The target was the mRNA interferase MazF from Sphingomonadales.

Target sequence: MPFPFVERPRLRPRPVLLVTDALPGTDDVAWALMITTAENAGWPDDVSLIERHREFGLPVPCVIRTAKIATVQVSDVPHIGRLSDDLLDAVRVKLQRLLSL

Starting nanobody, numbered sequentially along the chain: QVQLVESGGGLVQAGGSLRLSCTASGYGFIILAEAWYRQAPGKERELVAAIFNFGDLKYADSVKGRFTISRDNTKNTVSLQMDSLKPEDTAVYYCNARVLSLDSEEIQEFWGQGTQVTVSS

Here is the predicted structure of the unmutated complex.
Amino acid sequence: MPFPFVERPRLRPRPVLLVTDALPGTDDVAWALMITTAENAGWPDDVSLIERHREFGLPVPCVIRTAKIATVQVSDVPHIGRLSDDLLDAVRVKLQRLLSL
Amino acid sequence: QVQLVESGGGLVQAGGSLRLSCTASGYGFIILAEAWYRQAPGKERELVAAIFNFGDLKYADSVKGRFTISRDNTKNTVSLQMDSLKPEDTAVYYCNARVLSLDSEEIQEFWGQGTQVTVSS
């Protein structure tokens, strides 16, 4: 058997939107929202970047999936770009709704 | 496994001030938001103020400009500074937290026991 299966670490770099600074007393962990391609759009409360993704350094049309929370370690995360104030406000409103506040 | 411990309630004259505190303890969670609610006799529980992990604040119209919510992340403590108190502020005040459990990846809600605030004329 010349080529055995090898369990490889997952190396799937994906852009995320950081929602917080690093949490104190953690190993630089922050709250983030997942970003997915426009092909996968259609969830309630997605915030569309389909026409504006290049403004933010994102190479393909995509959406911010506000319903998909992740944690990320921010010490080694490259900065891609910055969301505009209008879209940031839209994200914050949807996060408040997600938290029922 | 989050416990919320409240303090700072009591009796105060109108125009006075109180500071409520709520300390969260436990393991394996990230606090996404904290809030103070209140319930007066014969009324439904209402949101007073909220603070989100991402820094946004929310206040009921009836307390805006008089109450200030703040957070000390190093102590996992949220506080409600209540100034210019009025008799209509009399209620049981409840601390509330929405957390992300790291093990289950579910958002969970926790409540404190409540603390009485009484404002006399």

All structures were computed, and each statement about binding is a prediction drawn from a modelled interface, not a measurement.

## Design 1: D56Y

D56Y, in the binder's CDR2, was predicted to weaken binding. The aspartate had formed a salt bridge with target R92 and a hydrogen bond to target Q96, while the tyrosine variant could not be placed reliably. Losing a compact negative charge beside the arginine was a plausible cause. The starting sequence remained the working design.

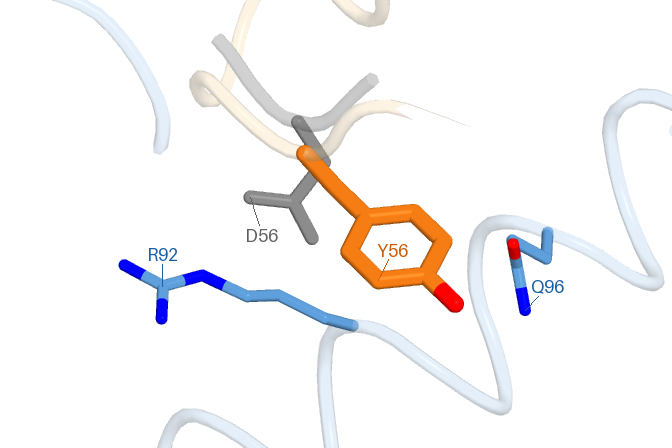
D56Y beside target R92 and Q96, with the old side chain in gray, the new one in orange and target residues in blue. Each close-up shows one of several predicted models, with close polar atoms joined by dashes; the text counts only contacts that most of the models share.

## Design 2: S101P and D103R

Together, the CDR3 mutations S101P and D103R were predicted to strengthen binding. Neither original residue had made steady contact; P101 still made none, and R103 only grazed target T71. Their neighbours gained contacts, however: binder L100 with target A70, and binder L102 with target V29. The pair may have reshaped the loop to present these leucines better, though neither mutation could be credited alone. Both entered the working design.

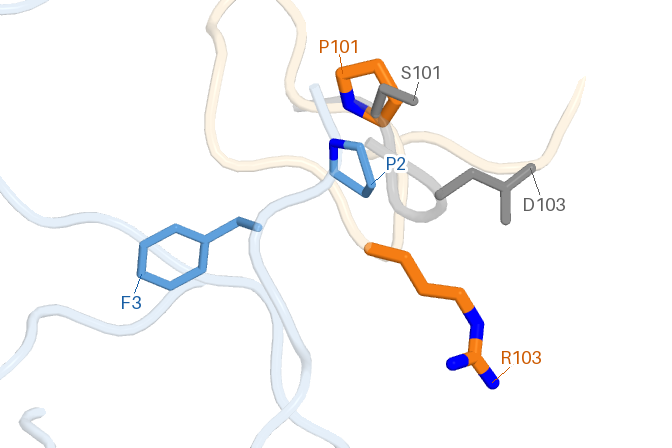
S101P and D103R with target P2 and F3, the old binder laid onto the new pose.

## Design 3: F52L and R103L

Combining F52L in CDR2 with R103L in CDR3 was predicted to weaken binding greatly. Binder F52 had rested against target Q96, L99 and L101, whereas R103 had hardly reached target T71. No dependable pose emerged, so the loss of aromatic surface at position 52 was only a possible explanation. Both mutations were dropped.

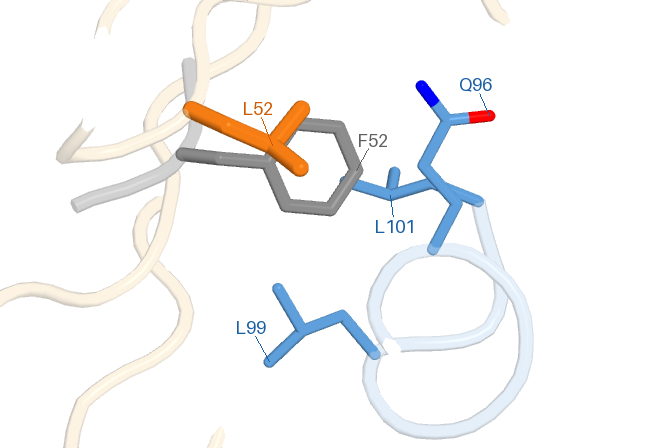
F52L with target Q96, L99 and L101.

## Design 4: L102V and I107L

Weaker binding was predicted for L102V with I107L, both in CDR3. The shorter V102 kept target V29 but lost T71, and L107 exchanged target I69 and L98 for L99. In CDR2, binder N53 also lost its packing against target W31, as did binder F54 against target V19. Even these conservative swaps appeared to disturb the fit across the interface, and neither was kept.

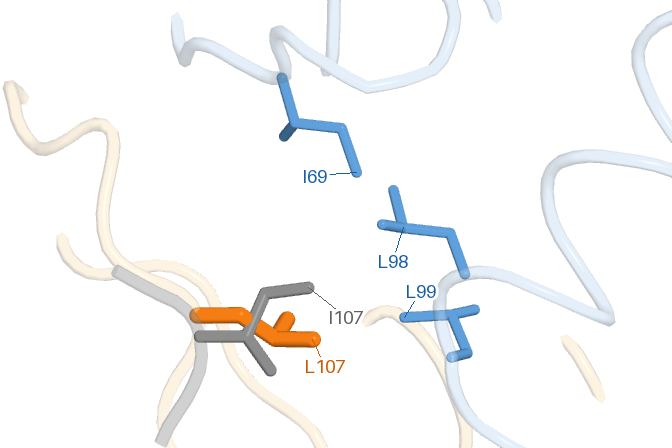
I107L with target I69, L98 and L99.

## Design 5: N53S

The CDR2 mutation N53S was predicted to strengthen binding. Asparagine had packed against target T20 and W31; serine only brushed those two and L23. Elsewhere, a salt bridge appeared between binder E105 and target K68. A smaller side chain may have relieved crowding and let the rest of the binder settle more favorably. S53 joined the working design.

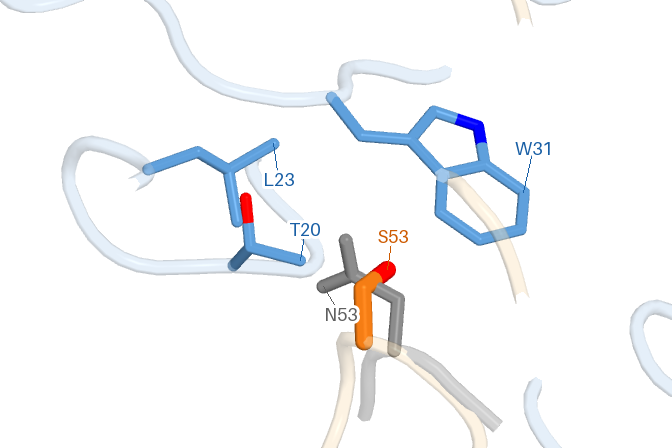
N53S with target T20, L23 and W31.

## Design 6: F29L and S53R

F29L in CDR1, paired with S53R in CDR2, was predicted to weaken binding sharply. Both original residues had made only light contact, F29 with target T26 and S53 with target T20, L23 and W31. The variant's placement was uncertain. A long, charged arginine may have been hard to accommodate beside that largely nonpolar patch, but F29L could also have contributed. The pair was discarded.

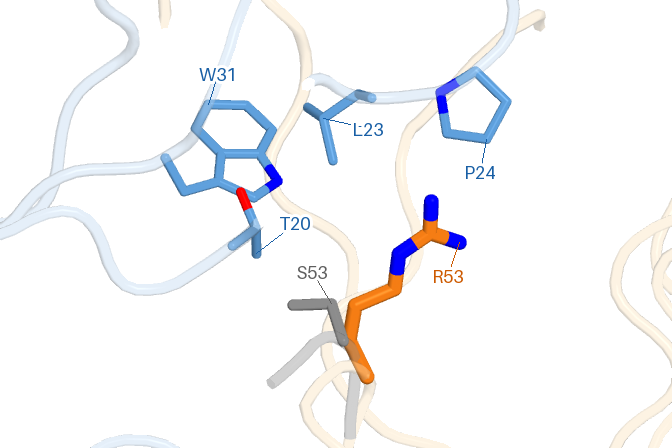
S53R with target T20, L23, P24 and W31.

## Design 7: A50F

Much weaker binding was predicted for A50F in CDR2. The alanine had sat against target L101, a residue also contacted by binder L47, F52 and K58. With phenylalanine, the model found no convincing arrangement. The ring probably did not fit a space already shared by several side chains, and A50 was retained.

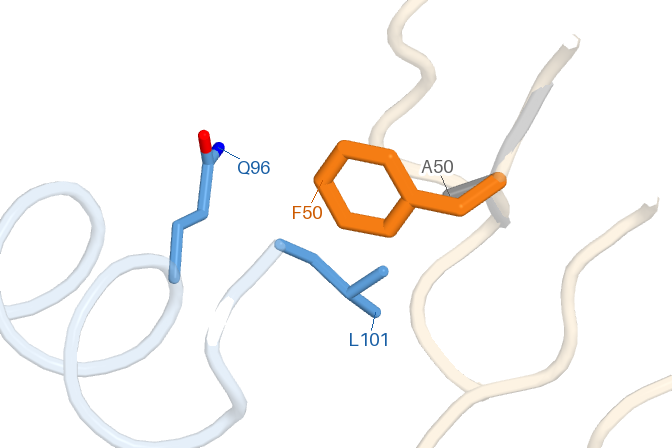
A50F with target Q96 and L101, the variant laid onto the earlier design's pose.

## Design 8: F52W and L102R

F52W in CDR2 and L102R in CDR3 were together predicted to weaken binding substantially. F52 had covered target Q96, L99 and L101, while L102 lay only loosely against target V29 and T71 in the working design. The new contacts could not be trusted. The larger indole may have been crowded, or arginine may have suited the valine and threonine poorly. Neither mutation was carried forward.

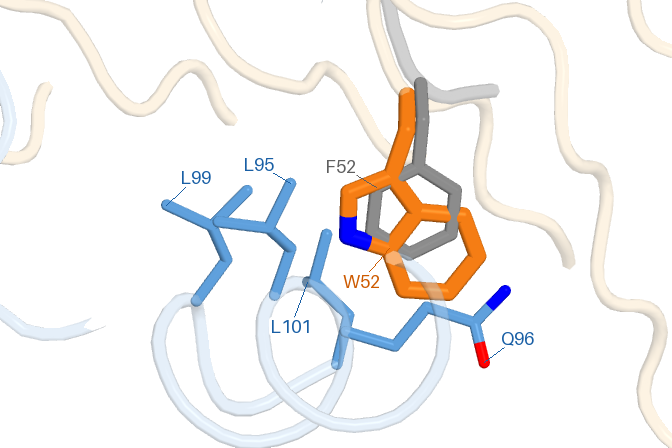
F52W with target L95, Q96, L99 and L101.

## Design 9: I30F

In CDR1, I30F was predicted to weaken binding greatly. Isoleucine had packed against target L23, W31 and T71. Phenylalanine kept the first two but traded T71 for T20, and binder framework residue N73 lost its contact with target P24. The rigid ring may have shifted the binder despite being suitably hydrophobic. The working design kept I30.

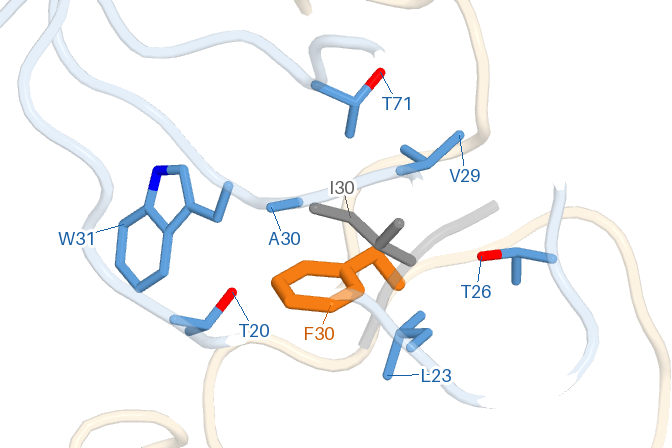
I30F among target residues including T20, L23, W31 and T71.

## Design 10: F52L and L102M

Predicted binding weakened when F52L in CDR2 was combined with L102M in CDR3. L52 still met target Q96, L99 and L101, and M102 made fuller contact with target V29 and T71 than leucine had, but binder I107 lost target L99. Leucine may have filled the site less completely than the ring despite having the same partners, although its effect was not isolated. Both mutations were set aside.

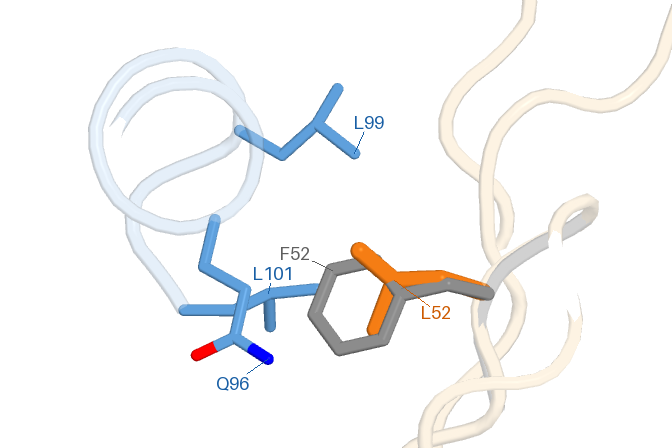
F52L beside target Q96, L99 and L101.

## Design 11: I30M

The CDR1 mutation I30M was predicted to weaken binding by a wide margin. Methionine retained the isoleucine's contacts with target L23, W31 and T71 and added T20 and A30, so the contacts did not explain the result. Taken with I30F, it suggested that the compact, branched shape of isoleucine mattered more than reaching additional neighbours. I30 stayed.

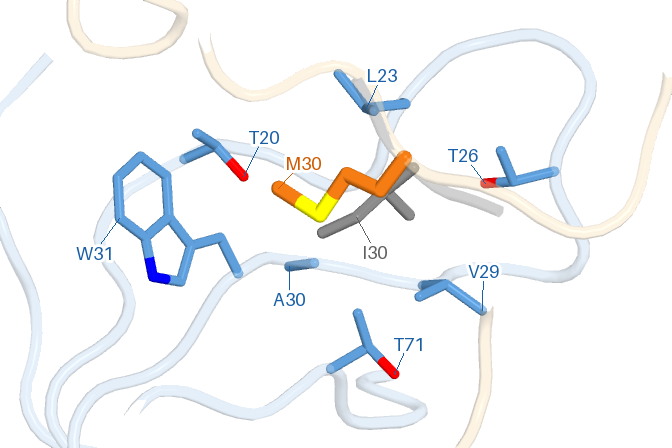
I30M among target residues including T20, L23, A30, W31 and T71.

## Design 12: F54I and D56Y

Two CDR2 mutations, F54I and D56Y, were predicted to weaken binding severely. F54 had lain against target W31 and the helical residues R92, L95 and Q96, and D56 had hydrogen-bonded to that same Q96. The variant had no reliable pose. D56Y alone had cost less in an earlier background, which suggested that removing the ring added to the damage. The working design was unchanged.

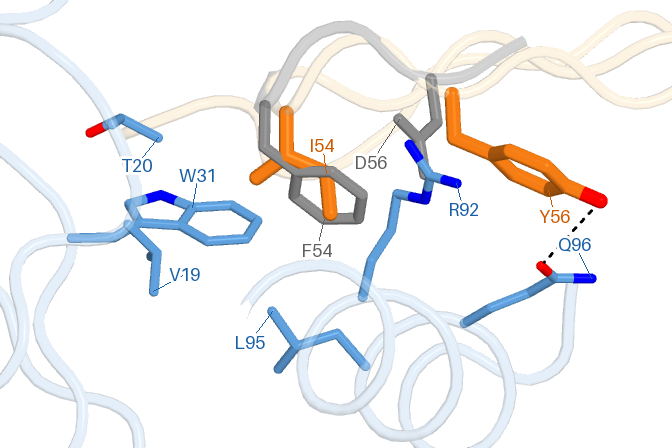
F54I and D56Y with target V19, T20, W31, R92, L95 and Q96.

## Design 13: R98V

R98V, in CDR3, gave far weaker predicted binding. Arginine had hydrogen-bonded to the backbone of target L99 and packed against target L99 and L101. The valine variant could not be positioned with confidence. A short, branched side chain probably lacked the reach to meet the end of the target chain, and the lost positive charge may also have mattered. Valine was not adopted.

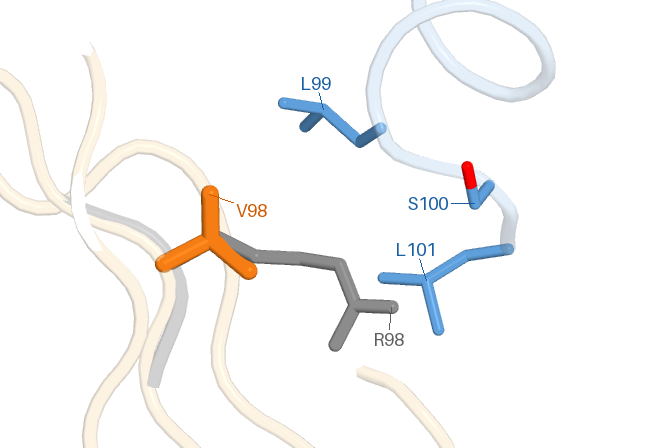
R98V with target L99, S100 and L101, the variant laid onto the earlier design's pose.

## Design 14: R98K

At the same position, R98K was predicted to strengthen binding. Lysine kept the packing against target L99 but lost the backbone hydrogen bond and the contact with target L101, so the contacts gave no clear reason for the gain. Compared with valine, it suggested that a long, positively charged side chain was useful here and that the hydrogen bond was dispensable. K98 became part of the working design.

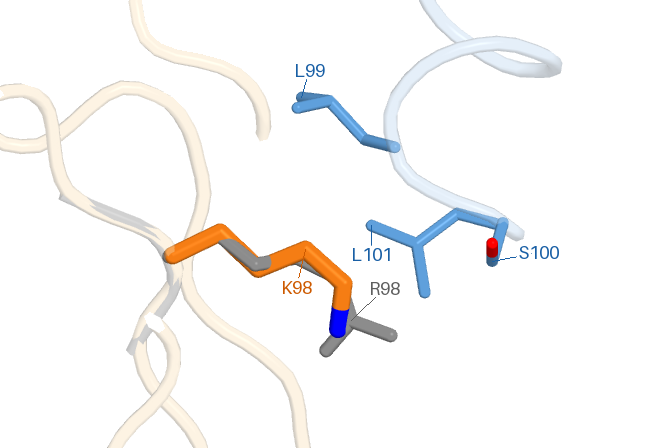
R98K with target L99, S100 and L101.

## Design 15: F54D

F54D in CDR2 was predicted to weaken binding drastically. The phenylalanine had spanned target W31, R92, L95 and Q96, and no trustworthy pose was found with aspartate. Although an acid could in principle pair with R92, the site appeared to need a broad nonpolar face against the tryptophan and the helix. F54 was retained.

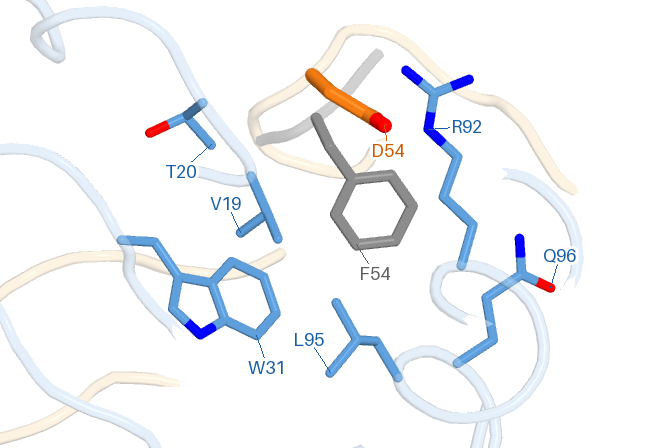
F54D with target residues including W31, R92, L95 and Q96, the variant laid onto the earlier design's pose.

## Design 16: I30F and S53L

A large loss of binding was predicted for I30F in CDR1 with S53L in CDR2. I30 had packed against target L23, V29, W31 and T71, while S53 had skimmed target T20, L23 and W31. The variant's contacts were unresolved, but both mutations added bulk over the same patch and may have overfilled it. Since I30F had already been very unfavorable alone, the leucine's share was unclear. Neither was kept.

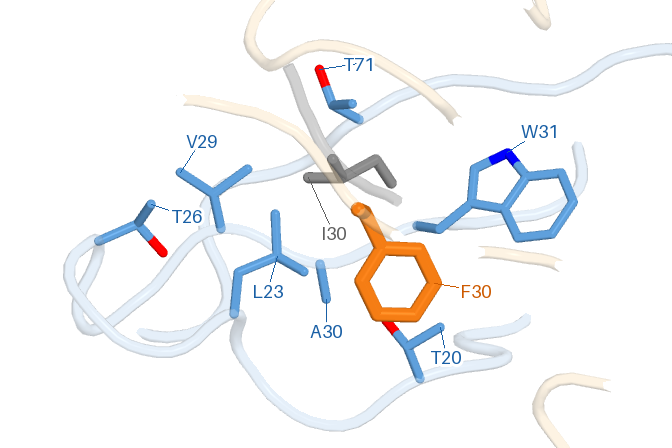
I30F among target residues including L23, V29, W31 and T71.

## Design 17: S53L and E105P

S53L in CDR2 with E105P in CDR3 was predicted to weaken binding greatly. S53 had lightly touched target T20, L23 and W31, and E105 by then had only marginal contact with target K68 and I69. The model did not settle on a credible complex. Leucine may have crowded its site, while proline removed a charge near K68 and could have distorted the loop. Both mutations were dropped.

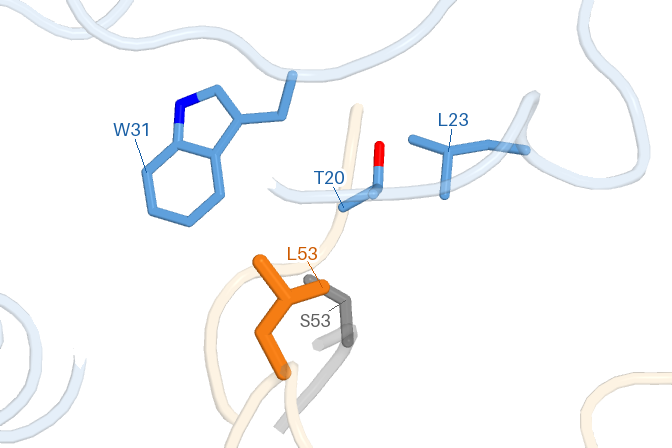
S53L with target T20, L23 and W31.

## What the predictions favored

The best overall was design 14, which carried N53S, R98K, S101P and D103R. It had a confidently modelled interface and was predicted to bind far more strongly than the starting nanobody.

Final sequence: QVQLVESGGGLVQAGGSLRLSCTASGYGFIILAEAWYRQAPGKERELVAAIFSFGDLKYADSVKGRFTISRDNTKNTVSLQMDSLKPEDTAVYYCNAKVLPLRSEEIQEFWGQGTQVTVSS

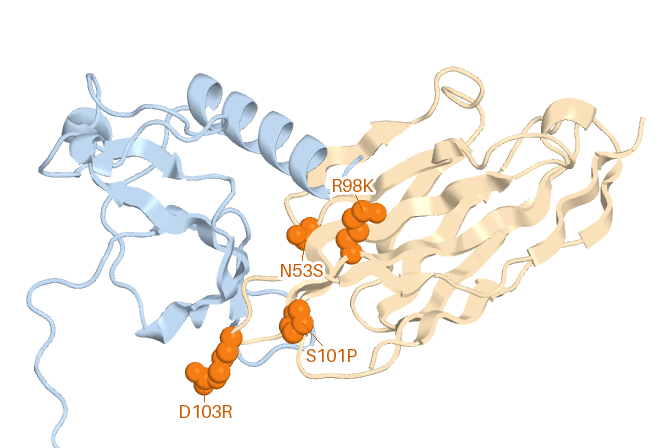
The whole final complex, with the target in pale blue, the binder in pale orange and side chains that differ from the start as orange spheres.

The predictions favored a mostly hydrophobic interface with closely matched shapes. Binder I30, L32 and F54 surrounded target W31, with isoleucine preferred at 30 and an aromatic ring at 54. Binder L47, A50, F52 and K58 gathered around target L101, with K58 hydrogen-bonding to its backbone. A small residue suited position 50, and phenylalanine seemed best at 52, though it was only replaced in paired mutations. In CDR3, the aliphatic L100, L102 and I107 covered target V29, I69 to T71, L98 and L99.

Around this core, the models preferred a small serine at binder position 53, aspartate at 56 facing target Q96, lysine at 98 against target L99, and the P101 and R103 pair, which may have acted through loop shape.

The predictions argued against added bulk at binder position 50 and probably 53, phenylalanine or methionine at 30, an acid at 54, tyrosine at 56 and a short nonpolar residue at 98. Fit appeared to matter more than extra contact, since both single mutations that improved predicted binding made a side chain smaller.